Recognizing the gamma-butyrobetaine hydroxylase-like N-terminal domain-containing protein poses a problem of mixed chemistry. Its strands and loops set aliphatic side chains among glutamates and exposed backbone groups, so a binder must cover nonpolar surface without leaving buried polar atoms unpaired.

The target sequence is: MMSDEEVVPIEMRAPEGARVMEIDWSDGTSTRHPHVVLRGFCPCAHCQGHQGPIQWAGDFEGASLDITSIEEVGSYAVRIAWGDGHATGIYTWRHLRALGPLGEGSLDDARNARFGR

The starting binder, a nanobody of 119 residues, is: QLQLVESGGGLVQAGGSLRLSCTASGRSWGMGWFRQGPGKEREFVALILVEDGNTYYADSVKGRFTISRDNAKNTLYLQMNSLKSEDTAVYYCAAGVFDSQYYELTPYWGKGTRVTVSS

A model of the two together, with the target as the first chain:
């Protein structure tokens, strides 16, 4: 039975009221995920369509930036539900790691970023 | 809180084998092994996810180490074959508990078991 090196989360922190999720990864690195960036890059078909790169889906505000649940999806992702009722986004570990550089950047950088599916 | 107790460490010659065990007091999303060698930071070794049994390995141990779990006993194993001096470390059992109410994944750690590989 073969295994490839993959990077998985070791710890995920969501300080109450902070609107940021922090992840420590198995490779010793960490990423910071402002809710505005997570929501803006929701990978679901409603936000992104079915083809093309994952890109900024919109400038969400208010309850759309509040996480109401996070549920694991198999061993490869989490589903995030938002306070506006949006709950169709499945965020793979690869997608979350790809968003990492935007954790400290401006929203203009986020609006211009593009990611593979 | 979740409690983890490791066993099976010891002194072994290069090329040898050891089997580590870890018993857990409760259920988790995933269980794994980390190690900390002399003068190094703790590093990932292997992980098994409880629901589907998928396994993940650090490149440095692939093909030599095998992680497994006995669901009934909530016991994690690490079979270490073809040991090298670079594998000398304190090995820590870890378990990740996913708390969807607080949107967190929290690791719990054992106290560690020492493995020394002599040349």
């Amino acid at each position: 039975m073969m295994s490839d090196e993959e990077v998985v989360p070791i710890e995920m922190r969501a300080p109450e009221g902070a609107r940021v999720m922090e992840i420590d990864w198995s490779d010793g690195t960490s990423t910071r995920h402002p809710h505005v960036v997570l929501r803006g890059f929701c990978p679901c078909a409603h936000c992104q369509g079915h083809q093309g790169p994952i890109q900024w889906a919109g400038d969400f505000e208010g309850a759309s930036l509040d996480i109401t649940s996070i549920e694991e999806v198999g061993s490869y992702a989490v589903r995030i539900a938002w306070g506006d009722g949006h709950a169709t986004g499945i965020y793979t570990w690869r997608h979350l790691r790809a968003l990492g550089p935007l954790g400290e950047g401006s929203l203009d950088d986020a609006r211009n970023a593009r990611f593979g599916r | 809180q979740l409690q983890l107790v490791e066993s099976g460490g010891g002194l072994v010659q290069a090329g040898g084998s050891l089997r580590l065990s870890c018993t857990a007091s409760g259920r988790s999303w995933g269980m794994g092994w980390f190690r900390q060698g002399p003068g190094k930071e703790r590093e990932f070794v292997a992980l098994i996810l409880v629901e589907d049994g998928n396994t993940y390995y650090a490149d440095s141990v692939k093909g030599r180490f095998t992680i497994s779990r006995d669901n009934a006993k909530n016991t994690l194993y690490l079979q270490m074959n073809s040991l090298k001096s670079e594998d000398t470390a304190v090995y820590y059992c870890a378990a990740g508990v996913f708390d969807s109410q607080y949107y967190e994944l929290t690791p719990y750690w054992g106290k560690g078991t020492r493995v020394t590989v002599s040349s």

All structures and outcomes described here come from prediction, and none has been measured. Numbering runs sequentially along each chain rather than by an antibody scheme. Each trial edits the incumbent, the best binder so far, and is compared with it.

Tyrosine in place of Trp29, in the first complementarity-determining loop (CDR1), is predicted to bind worse. Tryptophan rests against the target's Pro9, Glu72 and Trp93, whereas tyrosine only grazes them, suggesting that the smaller ring fills the space less well. The binder's Glu51 also nears the like-charged target Glu72. Tryptophan stays.

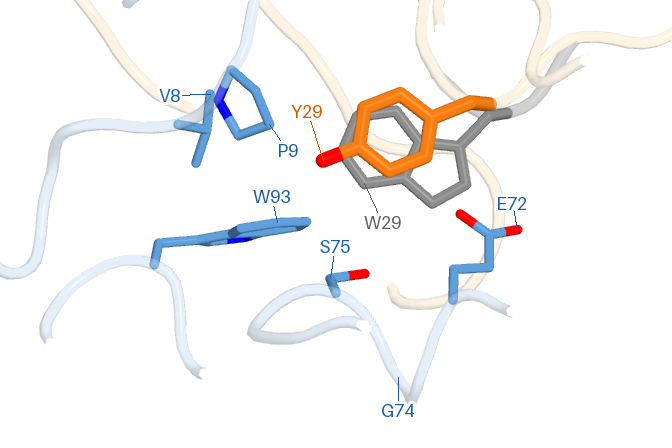
Tyrosine (orange) in place of Trp29 (gray), with target Pro9, Glu72 and Trp93 (blue). In every panel, a dashed line is a polar contact in that particular model; a bond that most other predictions lack is treated as absent in the text.

Arginine in place of Tyr103, in CDR3, is predicted to bind better and enters the incumbent. Both side chains lie along the target from Ile67 to Ile70. Arginine gives up a hydrogen bond to the backbone of target Ile67 but forms a salt bridge with target Glu16, plausibly a profitable exchange on an acidic surface.

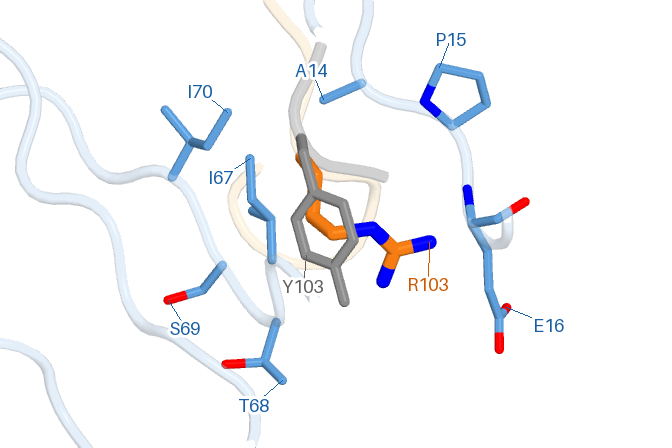
Arginine in place of Tyr103, with target Glu16 and Ile67 to Ile70.

Tyrosine in place of Phe98, also in CDR3, is strongly disfavored by the calculation and is dropped. Phenylalanine sits against the target's Met12, Glu72 and Val78. The variant cannot be placed reliably, so it is only an inference that this largely nonpolar patch resists a hydroxyl group.

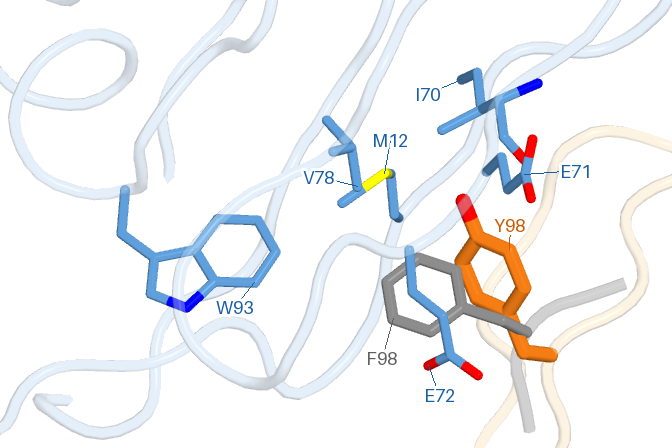
Tyrosine in place of Phe98, with target Met12, Glu72 and Val78.

With isoleucine in place of nearby Ser100, the predicted effect is strongly negative, and serine stays. Serine skims the target strand from Thr68 to Glu71. A branched side chain might crowd that approach, but there is no dependable model of the complex to confirm it.

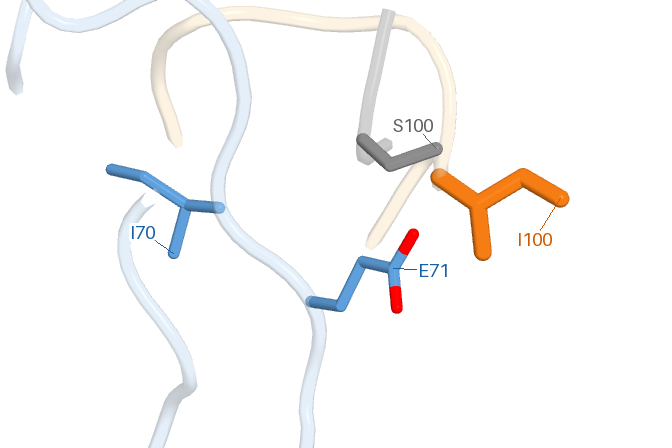
Isoleucine in place of Ser100, with target Ile70 and Glu71.

Tyrosine in place of Trp29, now in a binder carrying Arg103, is again inferior by the score and is set aside. Tyrosine hydrogen-bonds to the backbone of target Pro9, which apparently does not repay the loss of tryptophan's bond to the target Gly74 backbone and its broader packing.

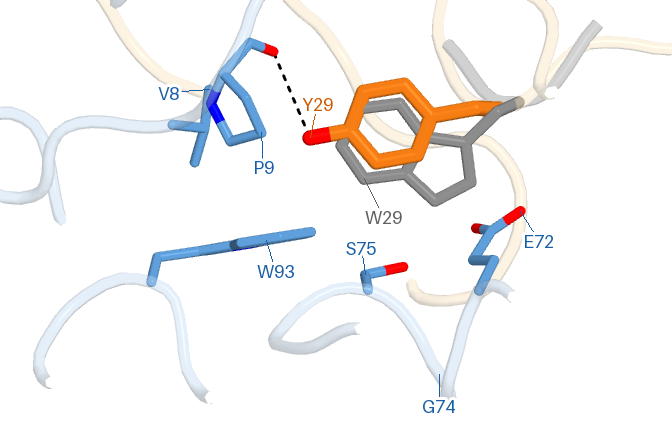
Tyrosine in place of Trp29, with target Pro9, Gly74 and Ser75.

Leucine in place of Pro107, late in CDR3, is predicted to bind about equally well, so proline remains. Either residue contacts target Glu11. Changes elsewhere may cancel, as the binder's Arg103 gains hydrogen bonds to target Ala14 while its Phe98 loses contact with target Met12.

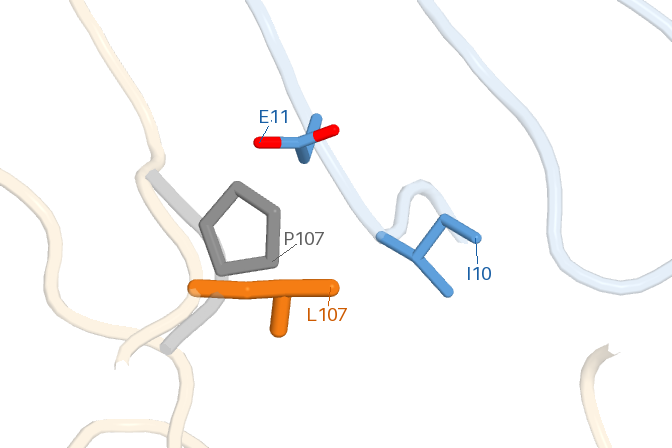
Leucine in place of Pro107, with target Ile10 and Glu11.

Lysine in place of Tyr56, at the edge of CDR2, is predicted to bind far more weakly and is discarded. Tyrosine covers the target's Glu6 and Val8, and the variant has no trustworthy placement. A positive charge seems a poor substitute for the ring, even beside acidic residues.

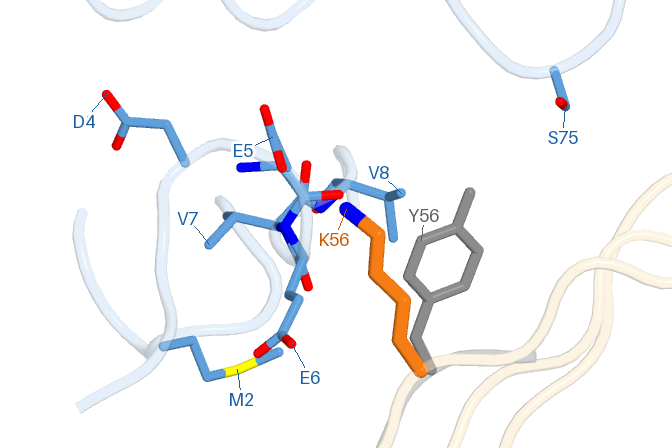
Lysine in place of Tyr56, overlaid on the incumbent's pose, with target Glu6 and Val8.

Arginine in place of Glu51, in CDR2, together with lysine in place of Arg103, is far inferior by the score, and neither edit is kept. In the incumbent, Glu51 brushes target Gly74 and Arg103 pairs with target Glu16. The variant's arrangement is uncertain, and the loss cannot be assigned to either edit alone.

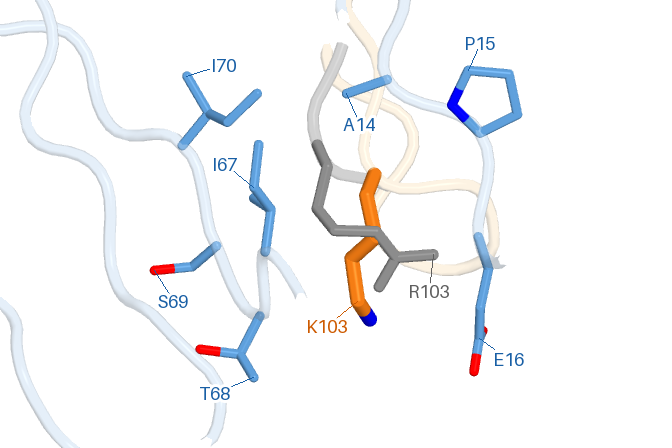
Lysine in place of Arg103, with target Glu16 and Ile67 to Ile70.

Leucine in place of Gly96, at the base of CDR3, is favored by the calculation and is carried forward. Glycine makes no lasting contact, whereas leucine reaches target Ile10. Burying these aliphatic groups together probably outweighs the packing lost elsewhere, at the target's Met2 and Val8.

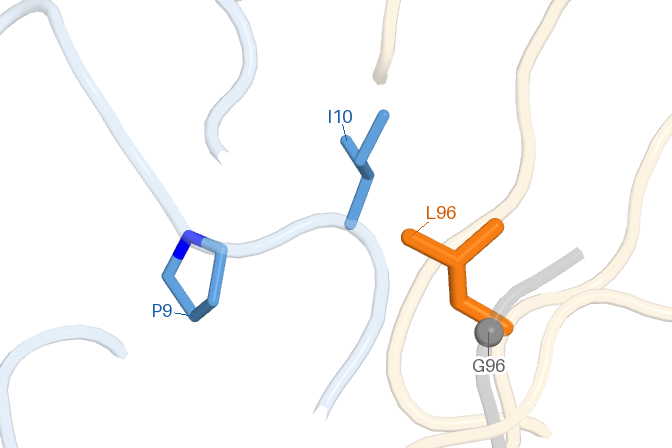
Leucine in place of Gly96, with target Pro9 and Ile10.

For leucine in place of Asn54, in CDR2, the predicted effect is roughly neutral, and the incumbent stands. Both residues make only glancing contact with target Ser75, which presumably gives leucine little to bury.

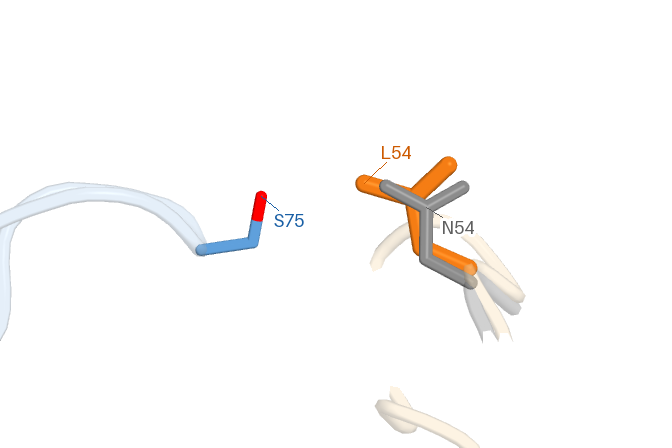
Leucine in place of Asn54, with target Ser75.

Glutamate in place of Phe98 is predicted to bind far worse and is rejected. No reliable complex emerges, but a carboxylate in the ring's position would face the target's nonpolar Met12 and Val78 and its acidic Glu72. As with tyrosine, added polarity appears costly here.

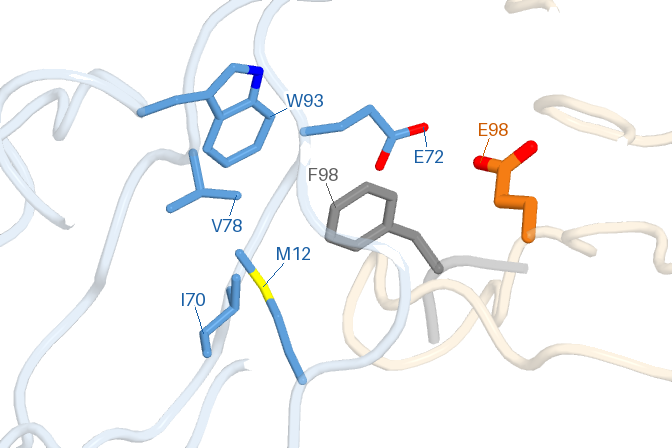
Glutamate in place of Phe98, overlaid on the incumbent's pose, with target Met12, Glu72 and Val78.

The calculation strongly disfavors phenylalanine in place of Pro107, so proline is retained. Contact shifts from target Glu11 to target Ile10, which loses its packing with the binder's Phe34, and the salt bridge between binder Lys62 and target Glu6 disappears. Since leucine is tolerated, the larger ring may be displacing a neighbor.

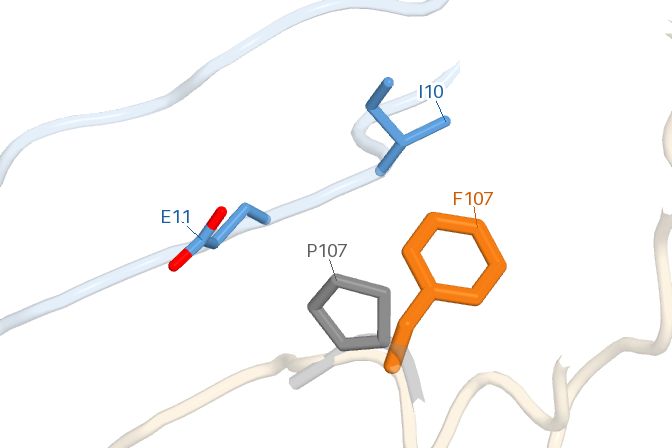
Phenylalanine in place of Pro107, with target Ile10 and Glu11.

Serine in place of Glu104, in CDR3, is predicted to bind more tightly and joins the incumbent. Neither residue does more than graze the target, but a backbone hydrogen bond appears between binder Ser100 and target Ile70. That bond also accompanies the neutral edit at binder position 54, so removing negative charge near an acidic target may matter more.

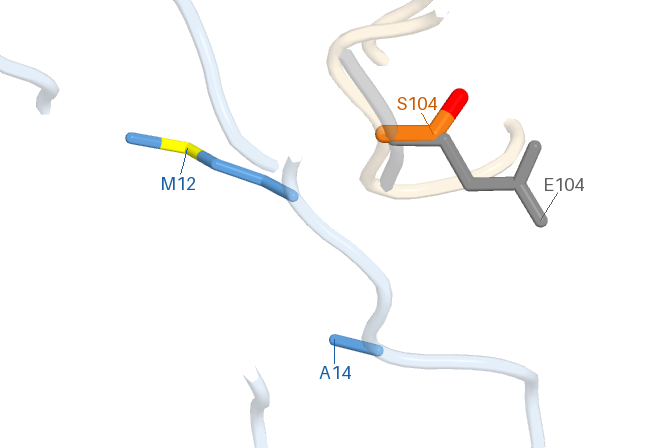
Serine in place of Glu104, with target Met12 and Ala14.

On this incumbent, tyrosine in place of Trp29 is once more predicted to bind worse and is not kept. It holds the target's Pro9 and Glu72 but gives up packing on Ser75 and Trp93 and the bond to Gly74. The binder's Leu49 and Asp52 also lose their hold on target Ser75.

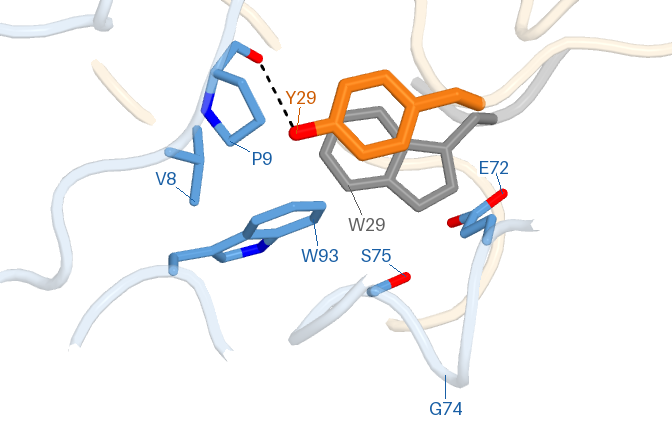
Tyrosine in place of Trp29, with target Pro9, Glu72, Gly74 and Trp93.

Asparagine in place of Asp99, in CDR3, is about equal by the score, leaving the incumbent unchanged. Aspartate scarcely reaches target Ile70 and asparagine has no steady partner, consistent with a peripheral position.

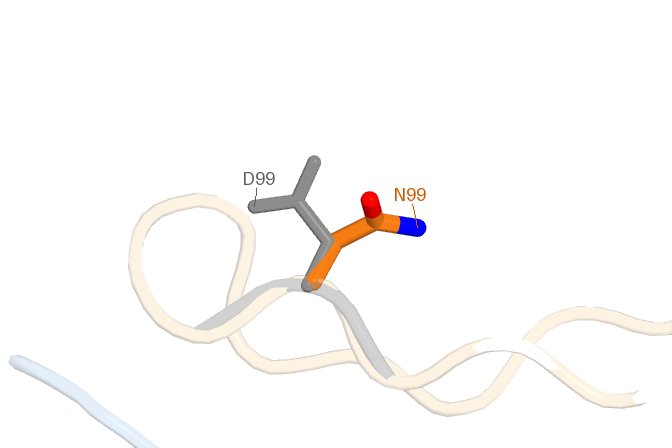
Asparagine in place of Asp99, with no target residue near enough to draw.

Serine in place of Leu49, in CDR2, combined with glutamate in place of Tyr102, in CDR3, is superior by the score, and both edits are adopted. Packing between position 49 and target Ser75 loosens, while the binder's Asn54 and Tyr56 gain hydrogen bonds to that serine and its Phe44 meets target Ile10. Position 102 remains marginal to target Ala14. The smaller residue at 49 may let its neighbors settle, but neither edit is tested alone.

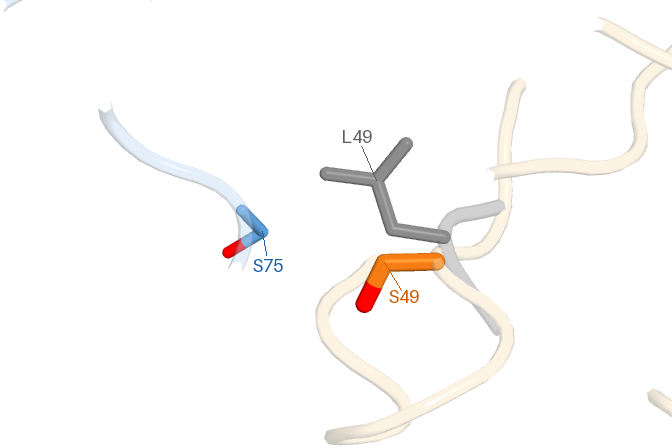
Serine in place of Leu49, with target Ser75.

Alanine in place of Asp52, in CDR2, has little predicted effect, and aspartate stays. A hydrogen bond to target Ser75 is lost, perhaps cheaply because the binder's Asn54 and Tyr56 also engage that residue.

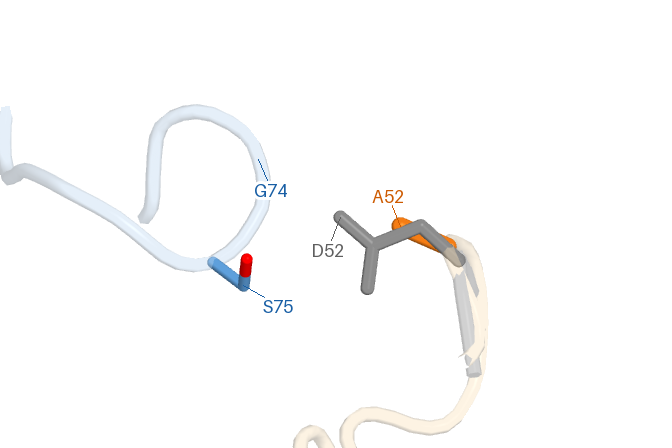
Alanine in place of Asp52, with target Gly74 and Ser75.

Glutamate in place of Trp29 is predicted to bind more weakly and is not adopted. The indole's packing and its bond to target Gly74 give way to faint contact with the like-charged target Glu72. As with tyrosine, reduced coverage is the likely cost.

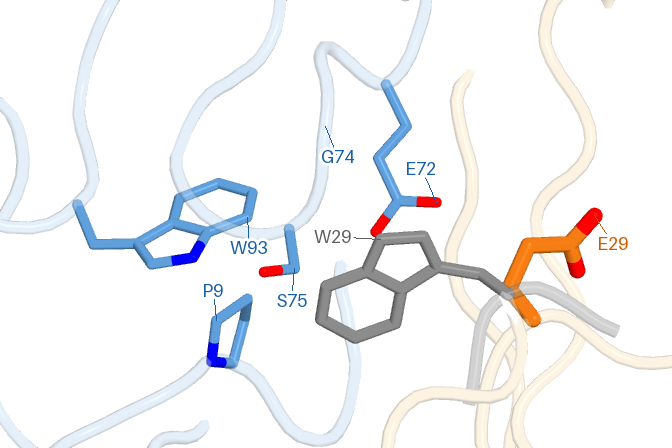
Glutamate in place of Trp29, with target Pro9, Glu72, Gly74 and Trp93.

The best design overall carries Ser49, Leu96, Glu102, Arg103 and Ser104. It is predicted to bind far better than the start, with a confidently modelled interface.

Its sequence is: QLQLVESGGGLVQAGGSLRLSCTASGRSWGMGWFRQGPGKEREFVALISVEDGNTYYADSVKGRFTISRDNAKNTLYLQMNSLKSEDTAVYYCAALVFDSQERSLTPYWGKGTRVTVSS

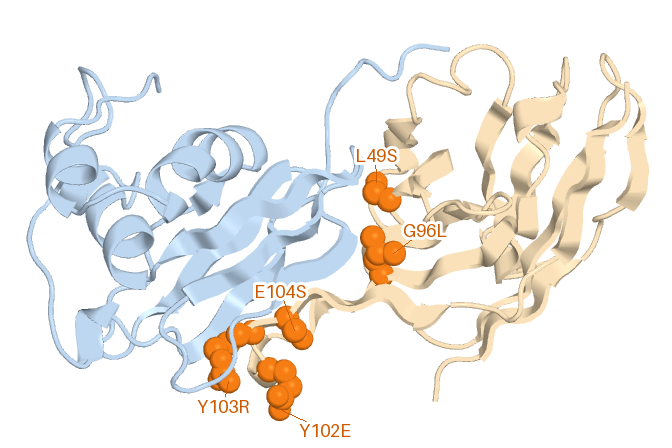
The final complex, with the target pale blue, the binder pale orange and side chains that differ from the start as orange spheres.

The predictions favor a binder with tryptophan at 29 for broad packing and a backbone hydrogen bond, phenylalanine at 98 against target Met12 and Val78, and tyrosine at 56 over target Glu6 and Val8. They prefer leucine at 96, joining the binder's Phe34 and Phe44 around target Ile10, and arginine at 103, which in the final model lies along target Ile67 to Ile70, bonds to the Ala14 backbone and touches Glu16 without the earlier salt bridge. The binder's Ser100 and untested Leu105 pair their backbones with target Ile70 and Met12, respectively, while polar side chains in and beside CDR2 engage target Ser75, and serine is preferred to glutamate at binder position 104. The calculations argue against smaller residues at 29, polar groups at 98, lysine at 56, branched bulk at 100 and a large ring at 107.